The target was a phage protein from Zhenhengia yiwuensis, possibly a single domain of it. Its site consisted mainly of a long helical surface rich in leucine and methionine, with a few charged residues and with strands and loops alongside.

Target sequence: MSMKYFITLDEEFNIGMLLESPYEPEGDYIEVSYEEYIQARQYAKFNPETRVFTETLKLEPIVSPHEKMTEGIKNSVETTSEDTLTAMELHMDTNTKVETSQSDVLLLMEMFVMLDEKLNQLLKPKQA

Starting two-helix minibinder: SPPEIQGLINEIAKNMFSISALIDEAMALPDDDEEKIRMTANILILYDILIGKIRRLFEMLAQ

Here is the predicted structure of the unmutated complex.
Amino acid sequence: MSMKYFITLDEEFNIGMLLESPYEPEGDYIEVSYEEYIQARQYAKFNPETRVFTETLKLEPIVSPHEKMTEGIKNSVETTSEDTLTAMELHMDTNTKVETSQSDVLLLMEMFVMLDEKLNQLLKPKQA
Amino acid sequence: SPPEIQGLINEIAKNMFSISALIDEAMALPDDDEEKIRMTANILILYDILIGKIRRLFEMLAQ
Repeated sequence: MSMKYFITLDEEFNIGMLLESPYEPEGDYIEVSYEEYIQARQYAKFNPETRVFTETLKLEPIVSPHEKMTEGIKNSVETTSEDTLTAMELHMDTNTKVETSQSDVLLLMEMFVMLDEKLNQLLKPKQA
Repeated sequence: SPPEIQGLINEIAKNMFSISALIDEAMALPDDDEEKIRMTANILILYDILIGKIRRLFEMLAQ
């Protein structure tokens, strides 16, 4: 089964969700090529008529934290991330008949889990 | 979905995508690289901000 690629756009053509799926999703998804899907990761906007991406997503360094501040932020992020995942699981349990009808929210949860795993790879595995 | 919830969903997705790209760039650098250290610190700050937005989203959904 060949995979298809989709994005969403708001009224200002800001790129929202990205999705890889063998099936057409529900909602206002726009089908894009694989190459366009890869570019969508790097840009903020996409014009669907011209099919041109604009405004790179590369973030400028905002603050140059010192080594000690970086360690404190790392510890806080690890704790907050664990608490956030627990809260998401609790909210899903509590609101399954209402909130899970929104496919975008479910996709966000999946994206967050994947992002958290990737961040842990950057920082190093948690030690027992 | 209410427009304010949809807007927050889109903002969160955009931030996740940006942070993911930054992580990929940082992971391509050697562990002792000064740029990797600076990028990692910035990523952690952005990740903390993202968590706040996610918590706000779920608070709005619980209403």

All structures and changes in binding described here came from a computer model judging predicted interfaces, and none was measured. Each round made one or more swaps in the incumbent, the best design up to that point.

## Round 1: M16F

The binder's M16, on helix 1, lay against target L108, M111, F112 and L115. Swapping it for phenylalanine was predicted to diminish binding. The ring kept the same neighbours, but the binder shifted, suggesting that this patch accommodated a rigid ring less easily than a flexible chain.

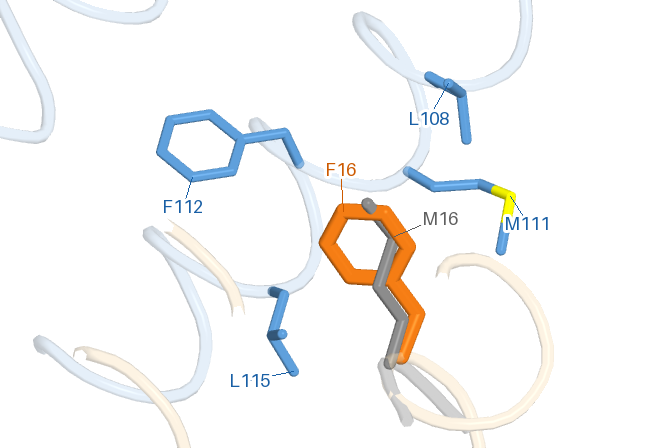
M16F beside target L108, M111, F112 and L115, with the old side chain gray, the new one orange and target residues blue. Only one of the repeated predictions is pictured each time, with dashes for its possible hydrogen bonds; the text counts only contacts that most of the models share.

## Round 2: N42H

N42H changed a helix 2 residue that only grazed the target loop from L59 to I62. By the model, binding was about as likely as before, and the incumbent stayed. Histidine found no lasting partner, consistent with a peripheral position.

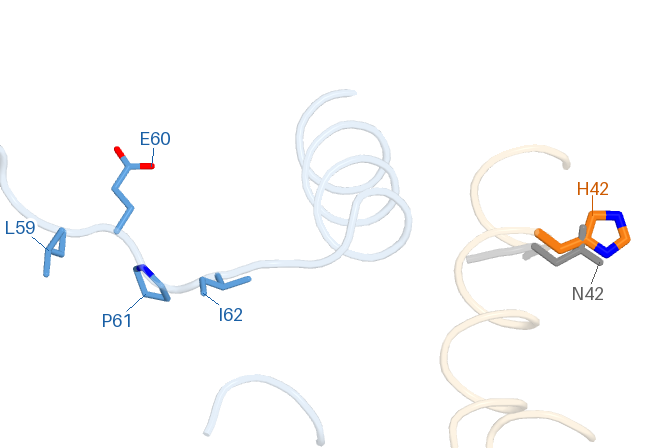
N42H near target L59, E60, P61 and I62.

## Round 3: L22V

L22V shortened a helix 1 side chain resting on target L59. The variant was level by the score and was not kept. Valine still reached L59, so the extra carbon appeared dispensable.

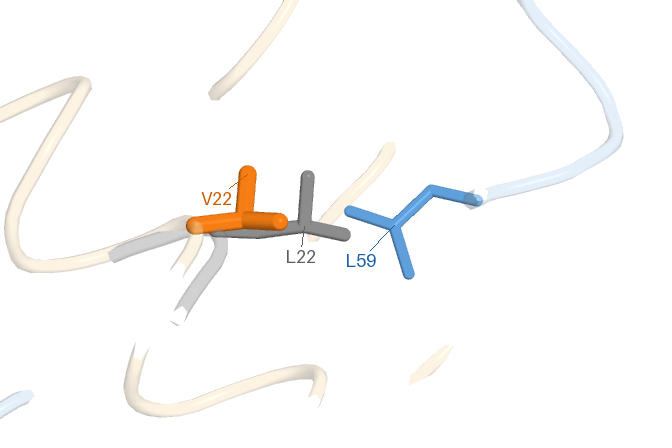
L22V beside target L59.

## Round 4: I12P/M16F/M27A

Along binder helix 1, I12 had touched target L108, M16 the patch around F112, and M27 both Q121 and L122. Swapping all three left predicted stability about unchanged, and the incumbent remained. P12 still met L108, while F16 and A27 covered less of the target. In the shifted pose, binder P3 and N10 hydrogen-bonded to target Q42 and R41, perhaps offsetting those losses.

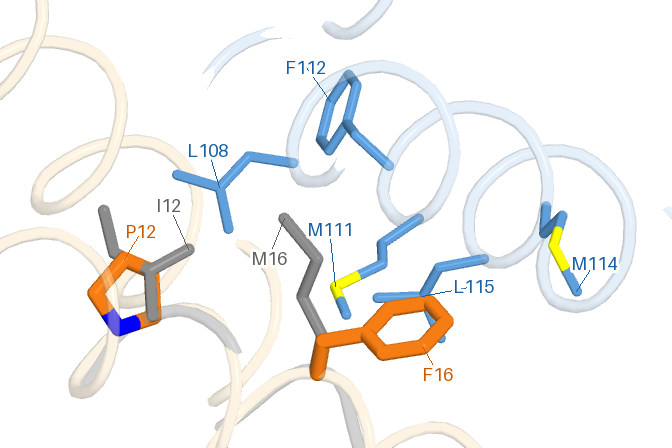
M16F and I12P with target L108, M111, F112, M114 and L115.

## Round 5: K14E/D24E/K36F

On helix 1, K14 had leaned on target L57 and D24 had formed a salt bridge with target K118; on helix 2, K36 had skimmed target L122. The triple swap was far less likely to bind, by the model. No reliable pose emerged, so contacts could not show whether the charge reversal, the longer acid or the added ring was responsible.

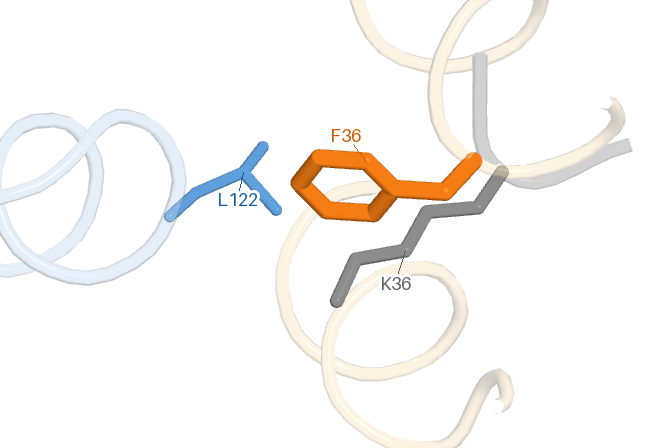
K36F laid onto the earlier pose, near target L122.

## Round 6: I9V

I9V trimmed a helix 1 residue lying against target D104 and L108. Predicted binding hardly changed, and the swap was set aside. Although the binder moved, valine retained both partners, suggesting that either branched side chain sufficed.

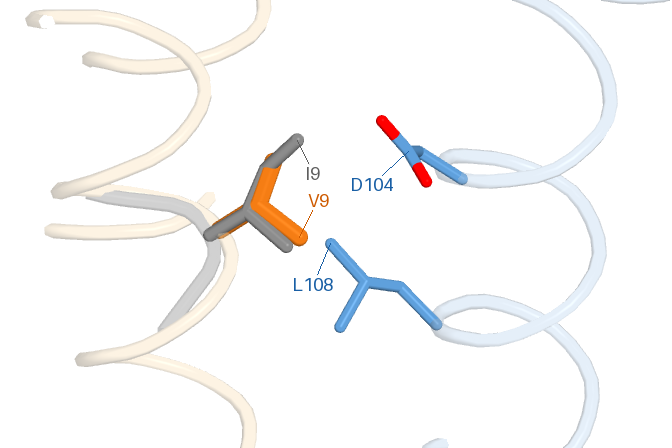
I9V beside target D104 and L108.

## Round 7: I12Y

I12Y put an aromatic ring on helix 1 where isoleucine had met target L108. This was predicted to stabilize the complex, and the variant became the incumbent. Tyrosine itself only brushed target E26 and L108. The benefit may have come from repositioning, which brought binder A13, N15 and S18 against target M111, Y23 and P22, respectively.

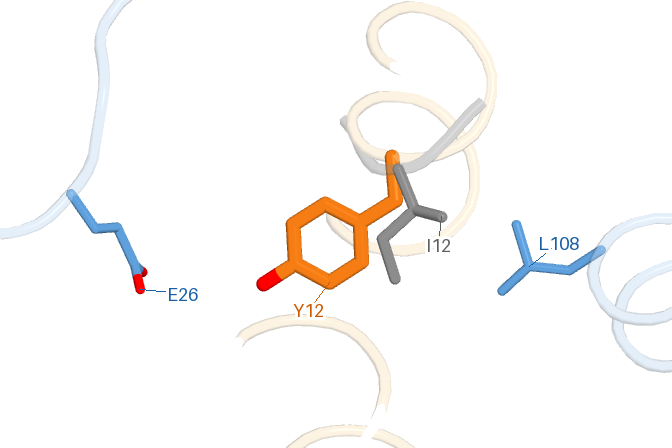
I12Y near target E26 and L108.

## Round 8: Y12I/M16E/Y47R

This round returned the loosely engaged Y12 to isoleucine and put glutamate at M16, facing the target's L108–L115 patch. On helix 2, arginine replaced Y47, which had touched target V77, F112, L115 and L119 and hydrogen-bonded to D116. The combination was superior by the score and was carried forward.

R47 formed a salt bridge with target D116 while staying against L119. E16 kept methionine's neighbours, presumably through its hydrocarbon stem, and I12 regained L108. The pose also changed: binder N10 hydrogen-bonded to the backbone of target R41, and binder E11 met target L18. Charge pairing and this new seating were plausible causes, but no swap was isolated.

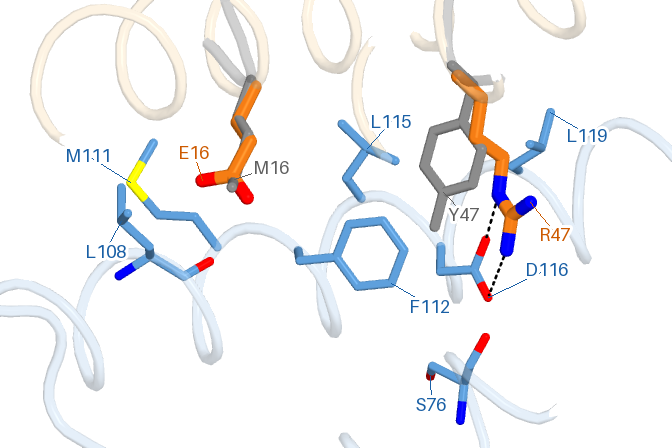
Y47R and M16E with target residues including L108, F112, L115, D116 and L119.

## Round 9: E16D/I43F/L57M

Binder E16 had spanned the hydrophobic patch, while on helix 2, I43 had lightly touched target L119 and L122, and binder L57 had grazed target V105 and L108. Together the swaps were predicted to destabilize the complex severely. Without a dependable pose, the cause stayed open: aspartate's shorter reach and phenylalanine's bulk were both candidates.

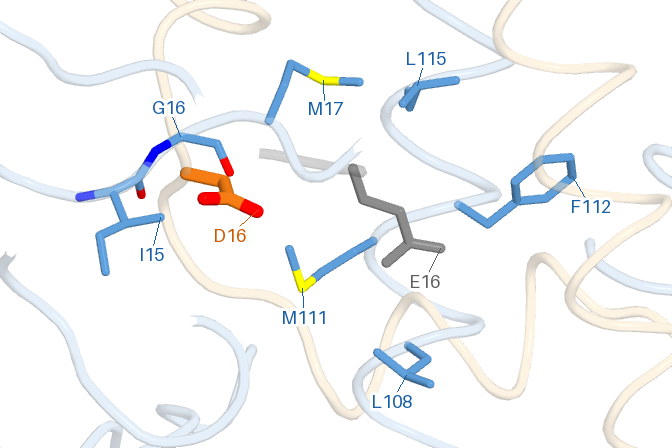
E16D laid onto the earlier pose, with target residues including M17, L108, M111, F112 and L115.

## Round 10: E16K

E16K reversed the charge facing target L108, M111, F112 and L115. The model rated the variant less likely to bind. Lysine held M111 and L115 but lost L108 and F112. Since all four were uncharged, poorer fit offered a simpler explanation than direct repulsion.

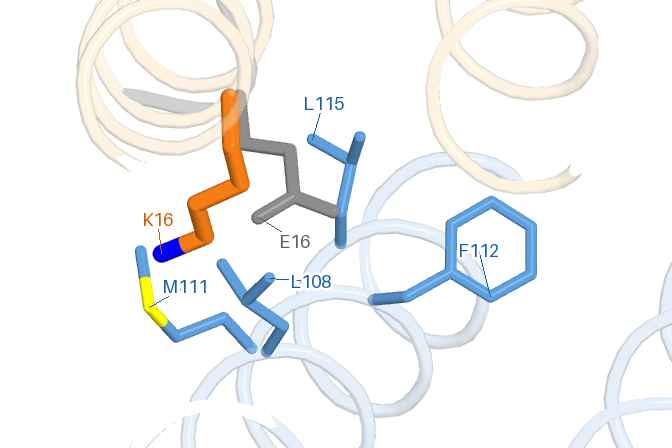
E16K beside target L108, M111, F112 and L115.

## Round 11: L61V

Near the end of helix 2, L61 had made only glancing contact with target V105. Valine there was predicted to leave binding much the same and was not adopted. It had no steady partner, while binder A62 met target H91; little seemed to depend on position 61.

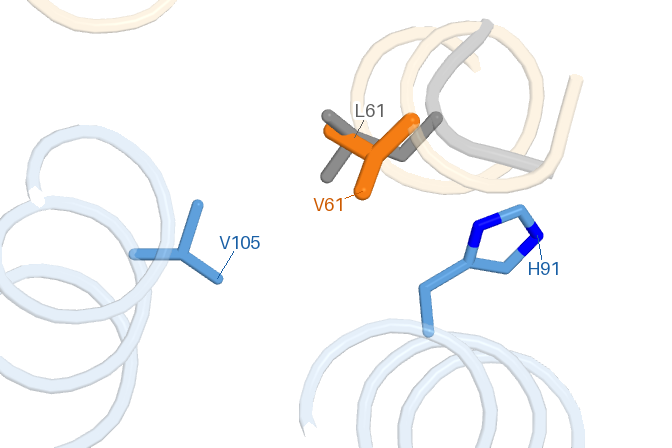
L61V near target H91 and V105.

## Round 12: E11V/N15W/L44W

On helix 1, E11 had touched target L18, hydrogen-bonded to Y37 and formed a salt bridge with R41. Binder N15 had rested on target M17 and bonded to the L18 backbone, while L44, on helix 2, had met target L119 and L123. The triple swap proved far inferior by the score. V11 and W15 disengaged, binder N10 lost its contacts, and W44 lay against target I73, V77 and L119. Loss of the polar anchors probably contributed.

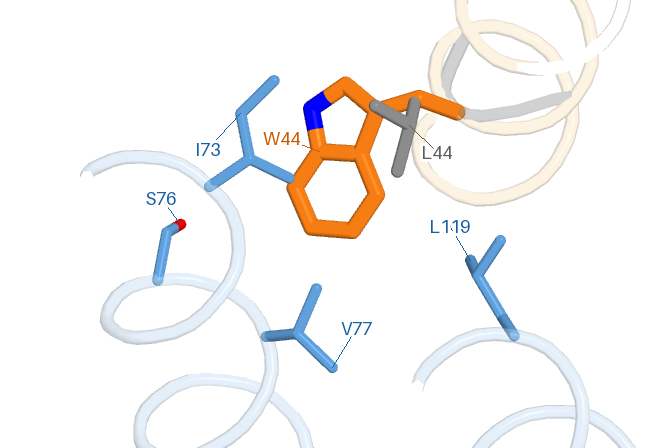
L44W with target I73, S76, V77 and L119.

## Round 13: E11F/S20I/F58M

These swaps replaced E11, the partner of target Y37 and R41; S20, which had hydrogen-bonded to target K118; and F58 on helix 2, which had covered target V105 and M109. Predicted binding diminished sharply. I20 and M58 found places to pack, but F11 did not, and binder N10 again came away. The resemblance to round 12 implicated position 11 without proving its role.

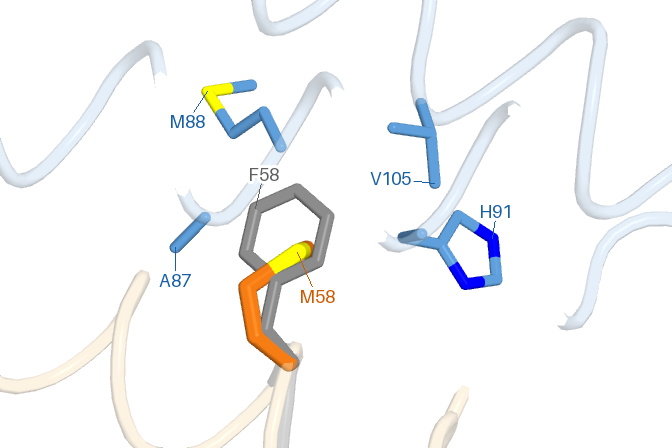
F58M with target A87, M88, H91 and V105.

## Round 14: A13D/D24H/L44R

On helix 1, A13 had scarcely reached target L59, L108 and M111. Binder D24 had paired with target K118, and binder L44 had lain on target L119 and L123. With all three swapped, binding was much less likely, by the model. D13 met L108, R44 kept only L123, and H24 reduced the salt bridge to a hydrogen bond; binder S20 also lost its bond to K118. Charges placed against leucines, along with the weaker pairing, could explain the decline.

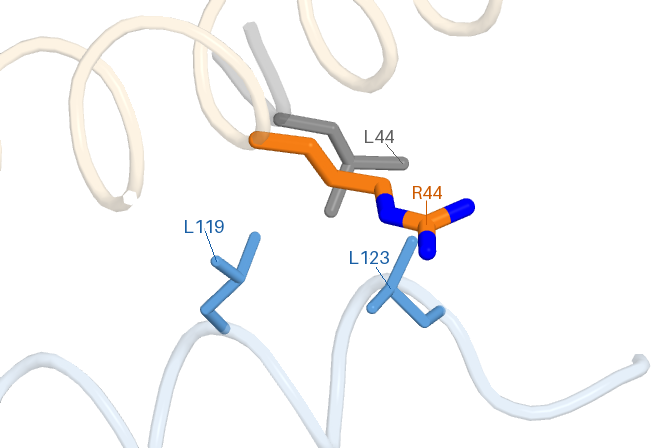
L44R beside target L119 and L123.

## Round 15: A13Y

A13Y enlarged the alanine that had fallen just short of target L59, L108 and M111. The swap was predicted to boost binding and gave a new incumbent. Tyrosine packed against all three and target L107, and hydrogen-bonded to the backbone of target E60. It apparently filled a gap between the target's loop and helix without displacing the binder.

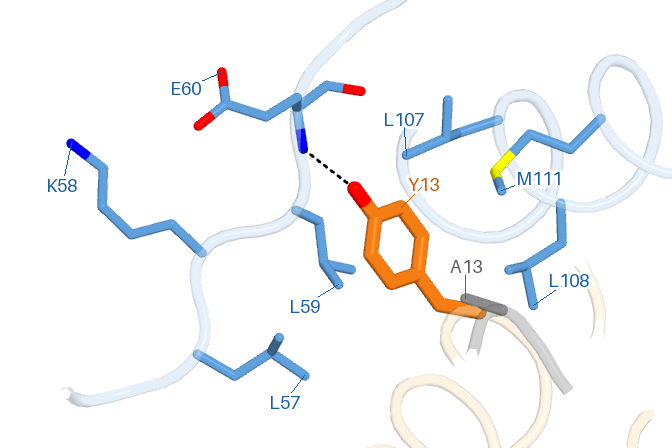
A13Y between target residues L57 to E60 and L107, L108 and M111.

## Round 16: N15F

N15F removed the helix 1 amide that had touched target M17 and bonded to the L18 backbone. This single swap was predicted to destabilize the complex greatly. Phenylalanine made no steady contact, the pose shifted, and binder N10 and E11 lost partners. Asparagine probably helped align the helix with the target strand through a hydrogen bond that the ring could not supply.

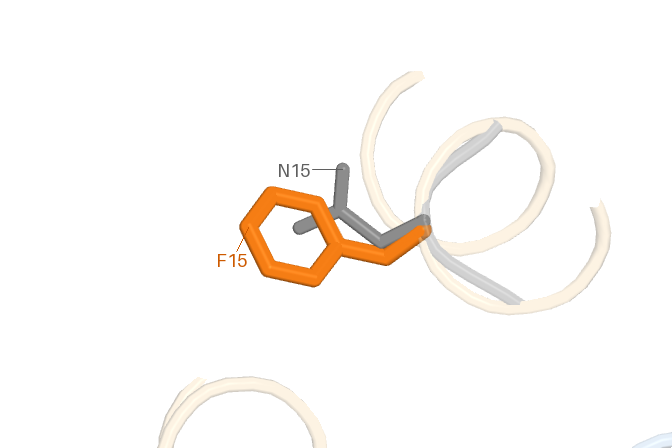
N15F, with no target residue close enough to be drawn.

## What the target favored

The best design came from round 15 and carried A13Y/M16E/Y47R. By the model, it was far more likely to bind than the starting design, and its interface was predicted with confidence.

Final sequence: SPPEIQGLINEIYKNEFSISALIDEAMALPDDDEEKIRMTANILILRDILIGKIRRLFEMLAQ

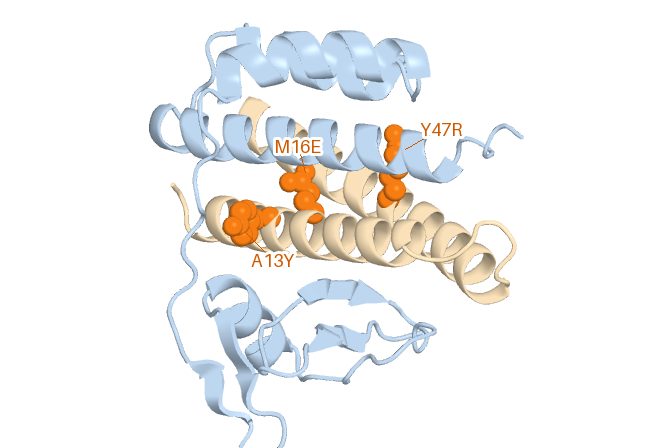
The final complex, with the target pale blue, the binder pale orange and the side chains changed from the start as orange spheres.

The predictions favored a binder that covered the target's hydrophobic helix and held the neighbouring surface through polar contacts. Binder I9, I12, I19, I23, L44, I51, I54 and F58 supplied nonpolar packing along the target from V105 to L123. Tyrosine suited position 13, bridging loop and helix. Position 16 accepted methionine or glutamate, whereas single swaps to phenylalanine or lysine fared worse.

Among the binder's polar residues, N15 had the clearest support, as a partner for the target's strand backbone. The favored design also paired binder E11, D24 and R47 with target R41, K118 and D116, respectively, although that evidence came from combined swaps. Binder positions 9, 22, 42 and 61 tolerated modest changes. The predictions argued against large aromatic rings at position 15 and, less certainly, against hydrophobic residues at 11 or charges at 13 and 44.